The target is a nucleotide-binding protein of the UspA family.

Target sequence: MAPSNVLVALDGSPLAEDALAHALETFECRVTVLNVVTPIDGSMSEGGIVGADEERRQSARERTEQIVERVSTDQDDDRTVETVVEVGDPAEAILSFVDEHDVDHVVIGSHGGDRGRLARRLLGTVTTAVVGEAPVTVTVVR

Starting antibody Fv, with heavy (HC) and light (LC) chains each numbered sequentially: VH: QVQLVQSGAEVKKPGSSVKVSCKASGYTFSPYVIHWVRQAPGQGLEWIGYIEMYNGVTEYNQKFKDKATITADESTNTAYMELSSLRSEDTAVYYCARLGRISGYWGQGTLVTVSS VL: DIQMTQSPSTLSASVGDRVTITCSASSSVRYVHWYQQKPGKAPKLLIYTTSNLQSGVPARFSGSGSGTEFTLTISSLQPDDFATYYCHQKSNYIATFGQGTKVEVK

Predicted structure:
């Protein structure tokens, strides 16, 4: 059965753009791009965002929108690709979004960096957690 | 530990309106989706609608589309539901909830009593 | 919209009894959840995705079913289990609940 609600998880690596491109080429349904910024040595008490983390959140939002613009075509104009930027733990944020939004497919890069041949054969920490815990199909883009 | 804390009980006259709040805490992140559910005295659970906290998008049960207005303030992790043109039939406990594939977190409920 | 119908509406039982509650959907659903609610309290999730126990829920609770027919079973009823039970599903962002089954003291 074809997916109807796809989440693309960005981790700031070159593979993130490939993951989004794959999703847009493969699926014609709702696509949400989630970028999670990890907190810098600050407190996240009561869900608050300290000033340095907010600045990083805004920078991540701008970068995410630029990635979406680069990957999207004119054919995607009626298909608004929604972007979400959160501060917190990437695996937890991805899994919570899947839980709450009836996401039925996740697209994610194999790892957070491009570090030669050995790194390409290993899943990153976030990808490993999502693959192991997500209750839906996960496509890992390499 | 997820907590949803709602505003206190309200007693209202017919024809007035009420706004119920639902503040989320204990998350690593802002809540993504908040649902509202009604339970009239002695009755079952009735879904009203939801809001996506991060973009303000809402969907409503058609029964409540002209009765309820759901809004949110992401910066305070608070969702709101306003009920308009209250009638005695609107007397109920109103819950906010996160209704996920593997989760179900509910506020304590807000009793709204409409008495003529 | 998918309608969820529970049976029975009320069930009188004694401690130690095996209790079975059924939930029928008007069209096929992927899974259902089961909630427990006590008077004056919010619903509490017992079982998610048809058969998985929520953390902290006693093993005497179980769920099964597929398609349009689902069941909640309490293998040996305890005093804490007298409550109202709801099945729930969410499809295309629309949530629906069964009308509830009240389990009360015989």
């Amino acid at each position: 059965m074809a997916p109807s609600n796809v989440l693309v998880a960005l981790d700031g690596s070159p593979l993130a753009e490939d993951a989004l491109a794959h999703a847009l080429e493969t699926f014609e349904c709702r696509v949400t791009v989630l970028n999670v910024v990890t907190p810098i040595d600050g407190s996240m008490s009561e869900g608050g965002i300290v000033g340095a983390d907010e600045e990083r959140r805004q920078s991540a939002r701008e970068r995410t929108e630029q990635i979406v613009e680069r990957v999207s075509t004119d054919q995607d104009d009626d298909r608004t690709v929604e972007t979400v930027v959160e501060v917190g733990d990437p695996a937890e944020a991805i899994l919570s979004f899947v839980d709450e939004h009836d996401v039925d497919h996740v697209v994610i890069g194999s790892h957070g960096g491009d570090r030669g041949r050995l790194a390409r054969r290993l899943l990153g920490t976030v990808t490993t957690a999502v693959v192991g815990e997500a209750p839906v199909t996960v496509t890992v883009v390499r | 530990q997820v907590q949803l804390v709602q505003s206190g009980a309200e007693v209202k006259k017919p024809g007035s309106s009420v706004k119920v709040s639902c503040k989320a805490s204990g998350y690593t992140f802002s809540p993504y989706v908040i649902h509202w559910v009604r339970q009239a005295p002695g009755q079952g659970l009735e879904w009203i609608g939801y809001i996506e906290m991060y973009n303000g998008v809402t969907e409503y049960n058609q029964k409540f589309k002209d009765k309820a207005t759901i809004t949110a303030d992401e910066s305070t992790n608070t969702a709101y539901m306003e009920l308009s043109s209250l009638r005695s039939e609107d007397t109920a406990v109103y819950y906010c909830a996160r209704l996920g594939r593997i989760s179900g977190y509910w506020g304590q409920g807000t009793l709204v009593t409409v008495s003529s | 919209d998918i309608q969820m119908t529970q049976s029975p509406s009320t069930l009188s039982a004694s401690v130690g009894d095996r209790v079975t509650i059924t939930c029928s959907a008007s069209s096929s659903v992927r899974y259902v959840h089961w909630y427990q609610q006590k008077p004056g309290k919010a619903p509490k999730l017992l079982i998610y995705t048809t058969s998985n126990l929520q953390s902290g829920v006693p093993a005497r609770f179980s769920g099964s079913g597929s398609g349009t027919e689902f069941t909640l079973t309490i293998s040996s009823l305890q005093p804490d289990d007298f409550a109202t039970y709801y099945c729930h599903q969410k499809s295309n962002y629309i949530a629906t609940f069964g009308q509830g089954t009240k389990v009360e003291v015989k």

Every structure and change in binding here is a computed prediction, not a measurement.

HC P31, in CDR-H1, only grazes target E100. Is HC P31L predicted to strengthen or weaken binding?

Result: It is predicted to strengthen it, and this mutant becomes the current lead. The leucine rests against target E86, A93 and F97, and its backbone hydrogen-bonds to target H101. Other contacts shift too: HC Y54 gains a hydrogen bond to target E82, while HC F29 leaves target A93. Leucine probably fills a partly hydrophobic patch that proline cannot reach.

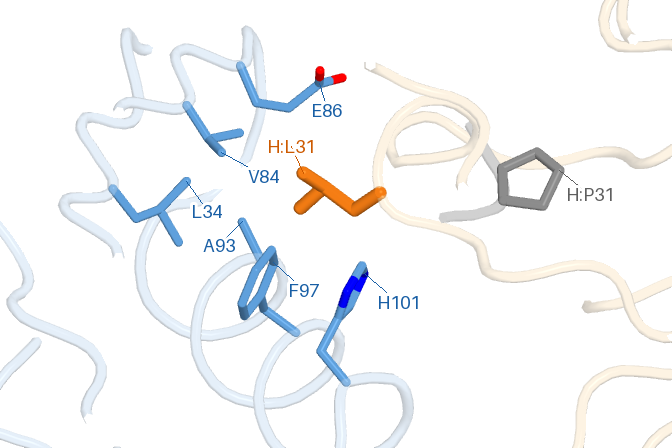
HC P31L, with the old side chain gray, the new one orange, and target residues including E86, A93, F97 and H101 blue. In every panel, a dashed line is a polar contact in that particular model; the text follows the consensus of the predictions, so the two can differ.

HC E52, in CDR-H2, lies against target H101 and near the like charge of target E82, while LC S91, in CDR-L3, brushes target D102. True or false: HC E52I with LC S91E strengthens predicted binding.

Result: True; predicted binding improves, and both edits join the current lead. The isoleucine has only slight contact with target H101, as does the glutamate with target D102. Relief of repulsion from target E82 may contribute, but neither edit can be credited alone.

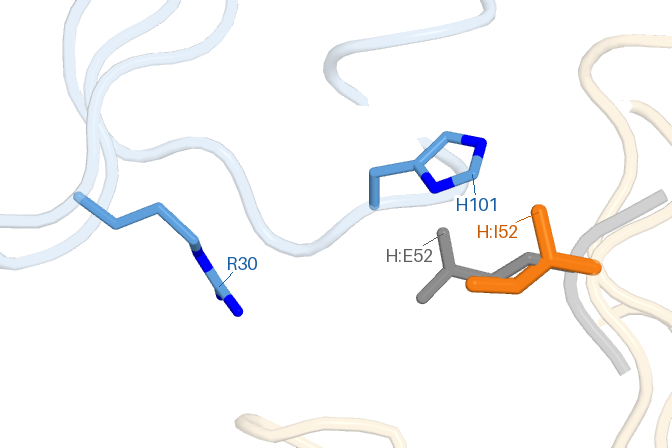
HC E52I with target R30 and H101.

HC R98, in CDR-H3, forms a salt bridge with target E100. What is the verdict on HC R98Y: tighter, looser or the same predicted binding?

Result: Far looser in the model. No reliable bound pose emerges. Tyrosine has no positive charge, so loss of the salt bridge is a likely cause.

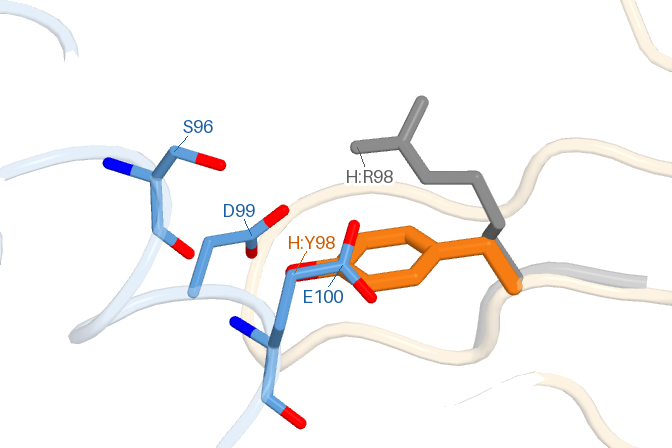
HC R98Y with target S96, D99 and E100.

HC L31 nestles against target E86, A93 and F97. Which is expected to bind more strongly, HC L31F or the current lead?

Result: The current lead, by a wide predicted margin. The mutant cannot be placed with confidence. Phenylalanine is also hydrophobic, so its larger, rigid ring may be the problem.

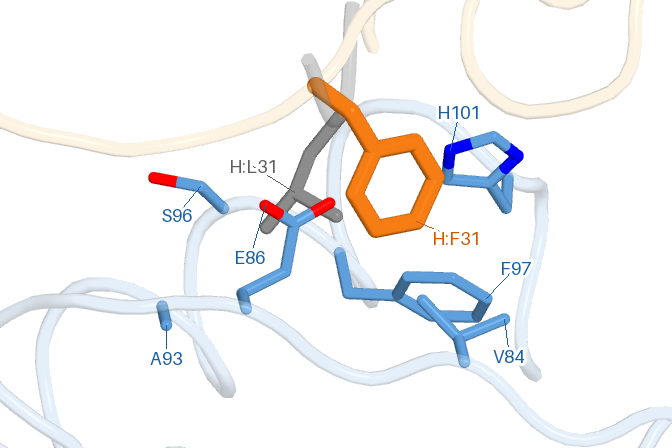
HC L31F with target E86, A93, F97 and H101.

HC I52 makes glancing contact with target H101. Is HC I52V predicted to strengthen or weaken binding?

Result: It is predicted to weaken it greatly, leaving the pose uncertain. So light a contact does not explain the loss. Valine is uncharged too, which suggests that this position needs more than the absence of a negative charge.

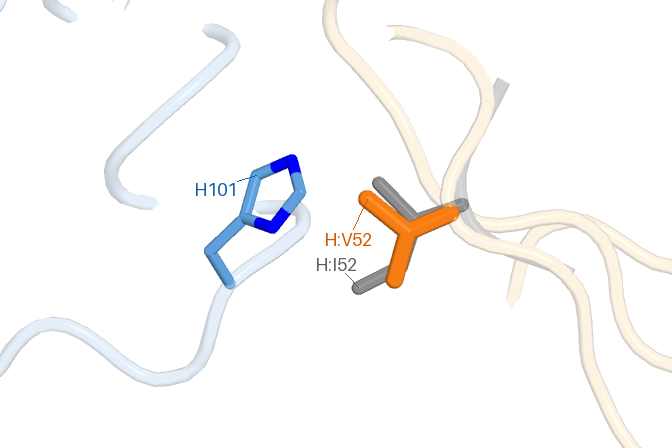
HC I52V beside target H101.

LC K90, in CDR-L3, makes a salt bridge with target D102. True or false: LC K90H strengthens predicted binding.

Result: False; predicted binding gets much weaker, with no dependable pose. Histidine is shorter and mostly neutral, so it probably cannot replace lysine opposite the aspartate.

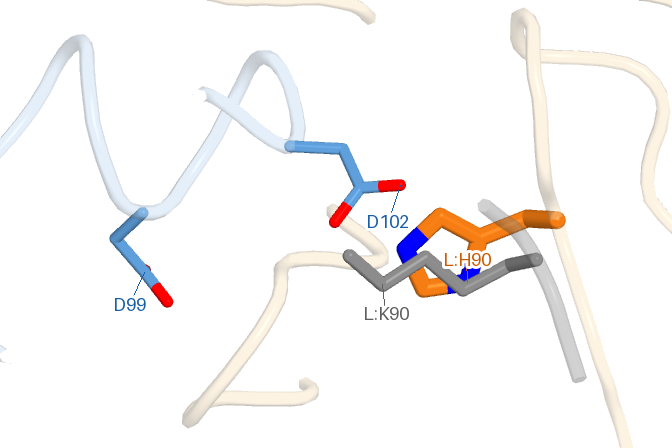
LC K90H with target D99 and D102.

HC I102, in CDR-H3, leans on target P135 and hydrogen-bonds through its backbone to target D99. Is modelled binding with HC I102F tighter, looser or the same?

Result: About the same in the model, so the edit is not kept. Phenylalanine retains the backbone bond and touches target D99, P135 and V136, and LC R30 gains a salt bridge to target D102. However, HC V33 loses its packing against target E100 and H101, as does HC R101 against target D99. The gains and losses may cancel.

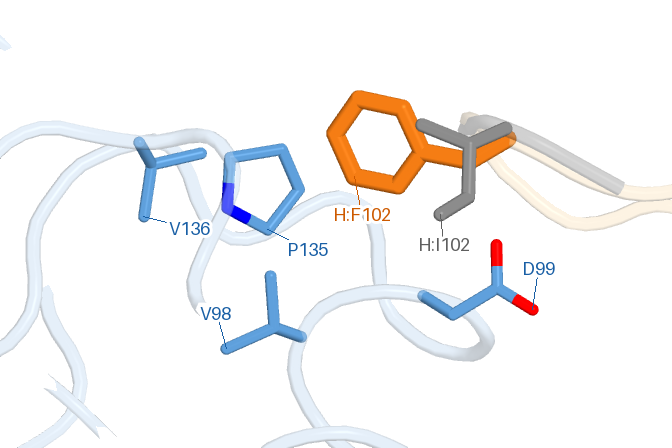
HC I102F with target V98, D99, P135 and V136.

HC L31 touches target E86, A93 and F97, with a backbone hydrogen bond to target H101. How does HC L31Y rank against the current lead in predicted binding?

Result: The current lead is predicted to bind far more strongly, and the mutant has no convincing pose. With phenylalanine faring similarly, the patch seems to suit a branched aliphatic side chain better than an aromatic ring.

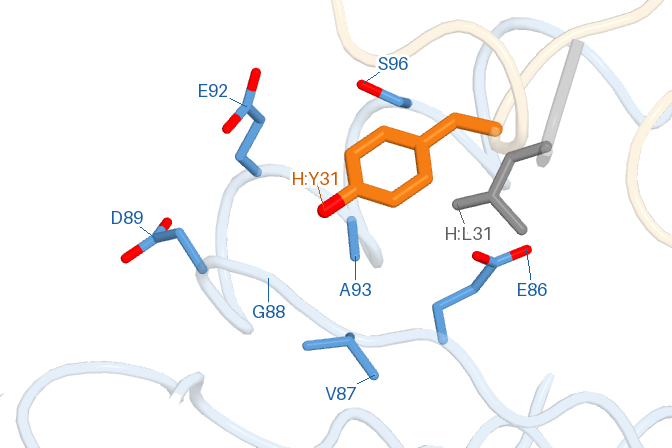
HC L31Y with target E86, G88, D89, E92 and A93.

HC R98 pairs its charge with target E100. Is HC R98N predicted to strengthen or weaken binding?

Result: It is predicted to weaken it sharply. Asparagine hardly reaches target E100, and the salt bridge is gone. As with tyrosine, a neutral polar group appears to be a poor substitute for arginine.

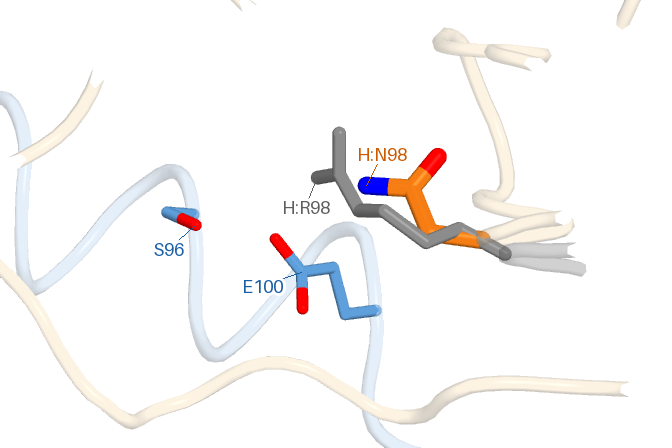
HC R98N with target S96 and E100.

HC V33, in CDR-H1, sits against target E100 and H101 and makes a backbone hydrogen bond to that glutamate, the salt-bridge partner of HC R98. True or false: HC V33N with HC R98K strengthens predicted binding.

Result: False; computed binding is far weaker, and the pose is unresolved. Lysine keeps the charge but lacks arginine's hydrogen-bonding geometry, while asparagine makes a nonpolar contact polar. Either edit, or both, could be responsible.

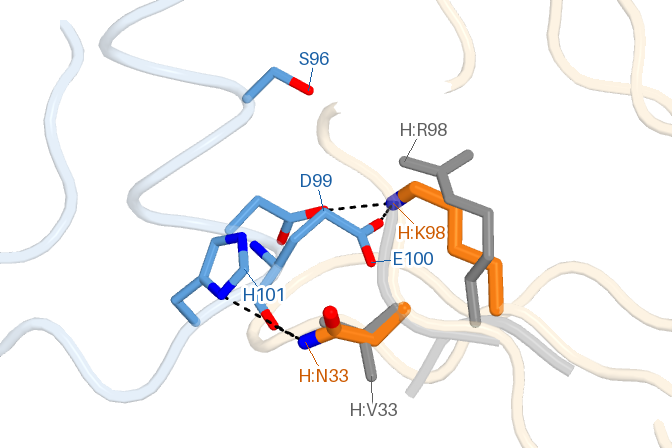
HC V33N and HC R98K with target S96, D99, E100 and H101.

HC Y27, in CDR-H1, lightly touches target E92. What is the verdict on HC Y27D: tighter, looser or the same predicted binding?

Result: Much looser in the prediction, with no trustworthy pose. Aspartate gives up the aromatic surface and may be repelled by target E92 and its acidic surroundings.

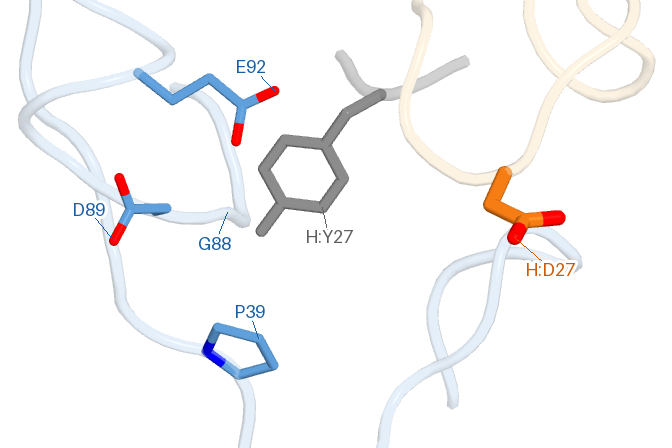
HC Y27D with target P39, G88, D89 and E92.

LC K90 offers its positive charge to target D102. Which is expected to bind more strongly, LC K90L or the current lead?

Result: The current lead is expected to bind much more strongly. The mutant's placement is uncertain. Neither leucine nor histidine stands in for lysine, which points to the salt bridge as the important feature.

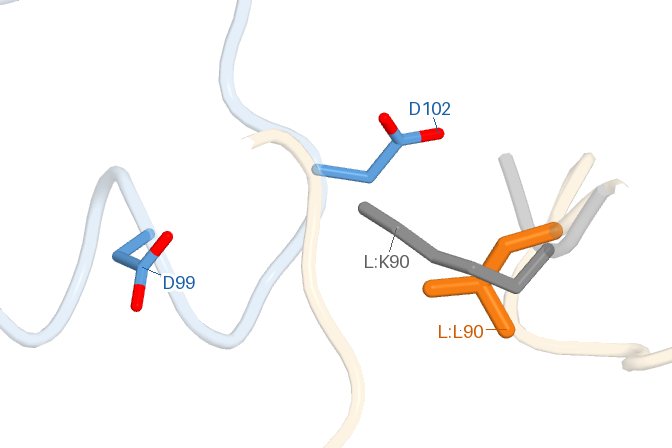
LC K90L with target D99 and D102.

The side chain of HC V33 meets target E100 and H101. Is HC V33A predicted to strengthen or weaken binding?

Result: It is predicted to weaken it greatly. Alanine keeps the backbone hydrogen bond to target E100 but loses the packing, and HC R98 loses its salt bridge. New contacts from HC Y32 to target S96 and from LC R30 to target D102 do not compensate. Valine may help hold target E100 in place for the arginine.

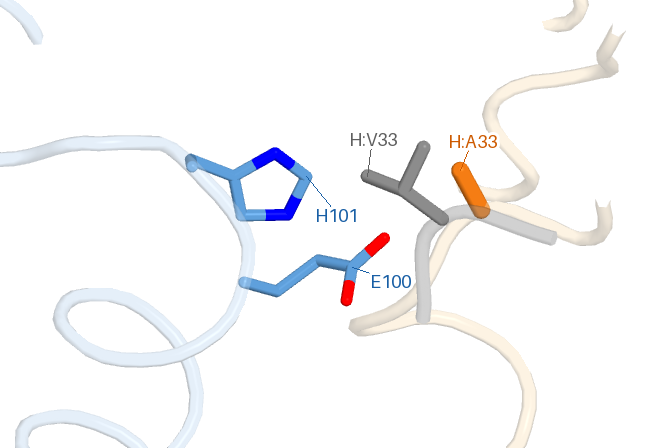
HC V33A with target E100 and H101.

LC N92, in CDR-L3, just skims target D102. True or false: LC N92L strengthens predicted binding.

Result: False; predicted binding falls steeply, and no pose is well supported. Leucine may be ill suited to this polar spot, but the faint original contact gives no clear explanation.

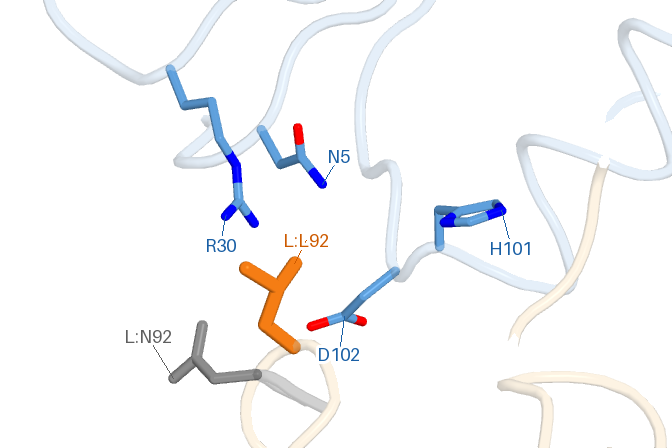
LC N92L with target N5, R30, H101 and D102.

HC G100, in CDR-H3, has marginal contact with target D99. Is modelled binding with HC G100K tighter, looser or the same?

Result: Far looser in the model. The antibody adopts a different pose, with the lysine against target D77 and D78. The original fit may depend on glycine's small size or backbone freedom.

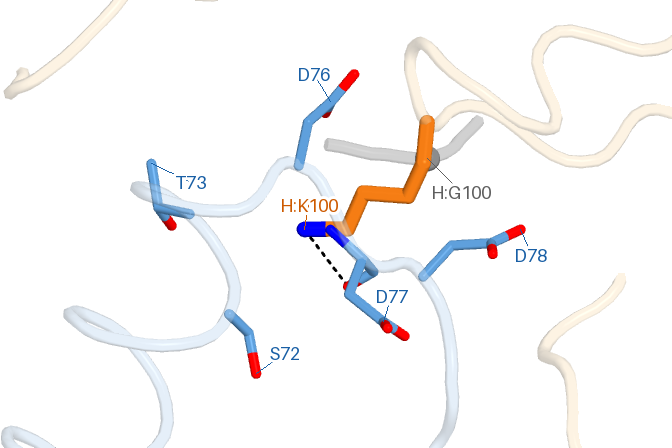
HC G100K with target S72, T73, D76, D77 and D78.

HC F29, in CDR-H1, has no consistent contact with the target in the current lead. How does HC F29Q rank against that lead in predicted binding?

Result: The mutant is predicted to be stronger and becomes the current lead. Glutamine only brushes target E46, and HC V33 loses its packing against target E100. A polar side chain may suit these acidic surroundings better than an idle ring, though the contacts do not explain the gain.

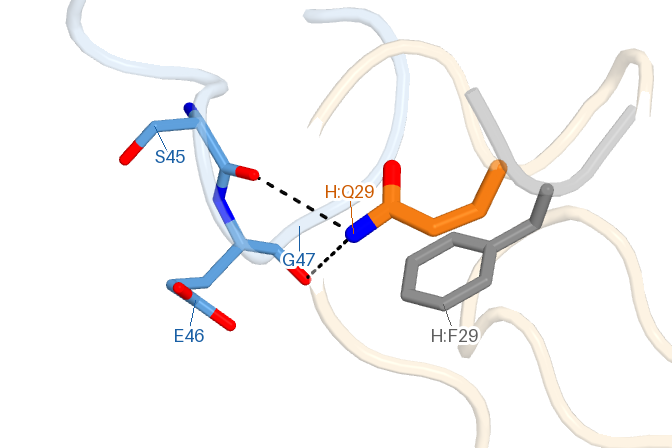
HC F29Q with target S45, E46 and G47.

The best design carries HC F29Q, HC P31L, HC E52I and LC S91E. It is predicted to bind far better than the starting antibody, and its interface is modelled with confidence.

Final sequence: VH: QVQLVQSGAEVKKPGSSVKVSCKASGYTQSLYVIHWVRQAPGQGLEWIGYIIMYNGVTEYNQKFKDKATITADESTNTAYMELSSLRSEDTAVYYCARLGRISGYWGQGTLVTVSS VL: DIQMTQSPSTLSASVGDRVTITCSASSSVRYVHWYQQKPGKAPKLLIYTTSNLQSGVPARFSGSGSGTEFTLTISSLQPDDFATYYCHQKENYIATFGQGTKVEVK

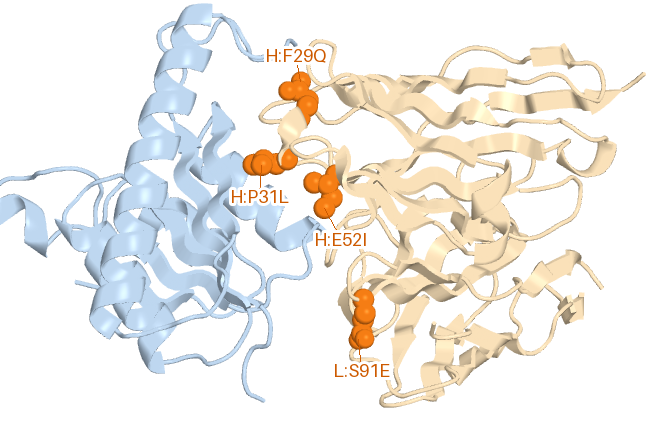
The whole final complex, with the target pale blue, the binder pale orange, and side chains that differ from the start as orange spheres.

The predictions favor a binder that grips the largely acidic target stretch from D99 to D102. They call for arginine at HC 98 opposite target E100, lysine at LC 90 opposite target D102, and valine at HC 33 against target H101. In the final model, HC R101, HC I102 and HC S103 add hydrogen bonds to target D99, and LC Y93 bonds to target H101.

Beside these polar contacts, the predictions favor leucine at HC 31, which ends up against target L34, E86, A93 and F97. They also favor isoleucine over valine at HC 52 and glutamine over phenylalanine at HC 29, while HC 102 accepts isoleucine or phenylalanine.

The changes they disfavor are removing either salt bridge, putting an aromatic ring at HC 31, and shrinking HC V33 or HC I52. Light contact does not make a position free to change: aspartate for HC Y27, lysine for HC G100 and leucine for LC N92 each carry a large predicted cost.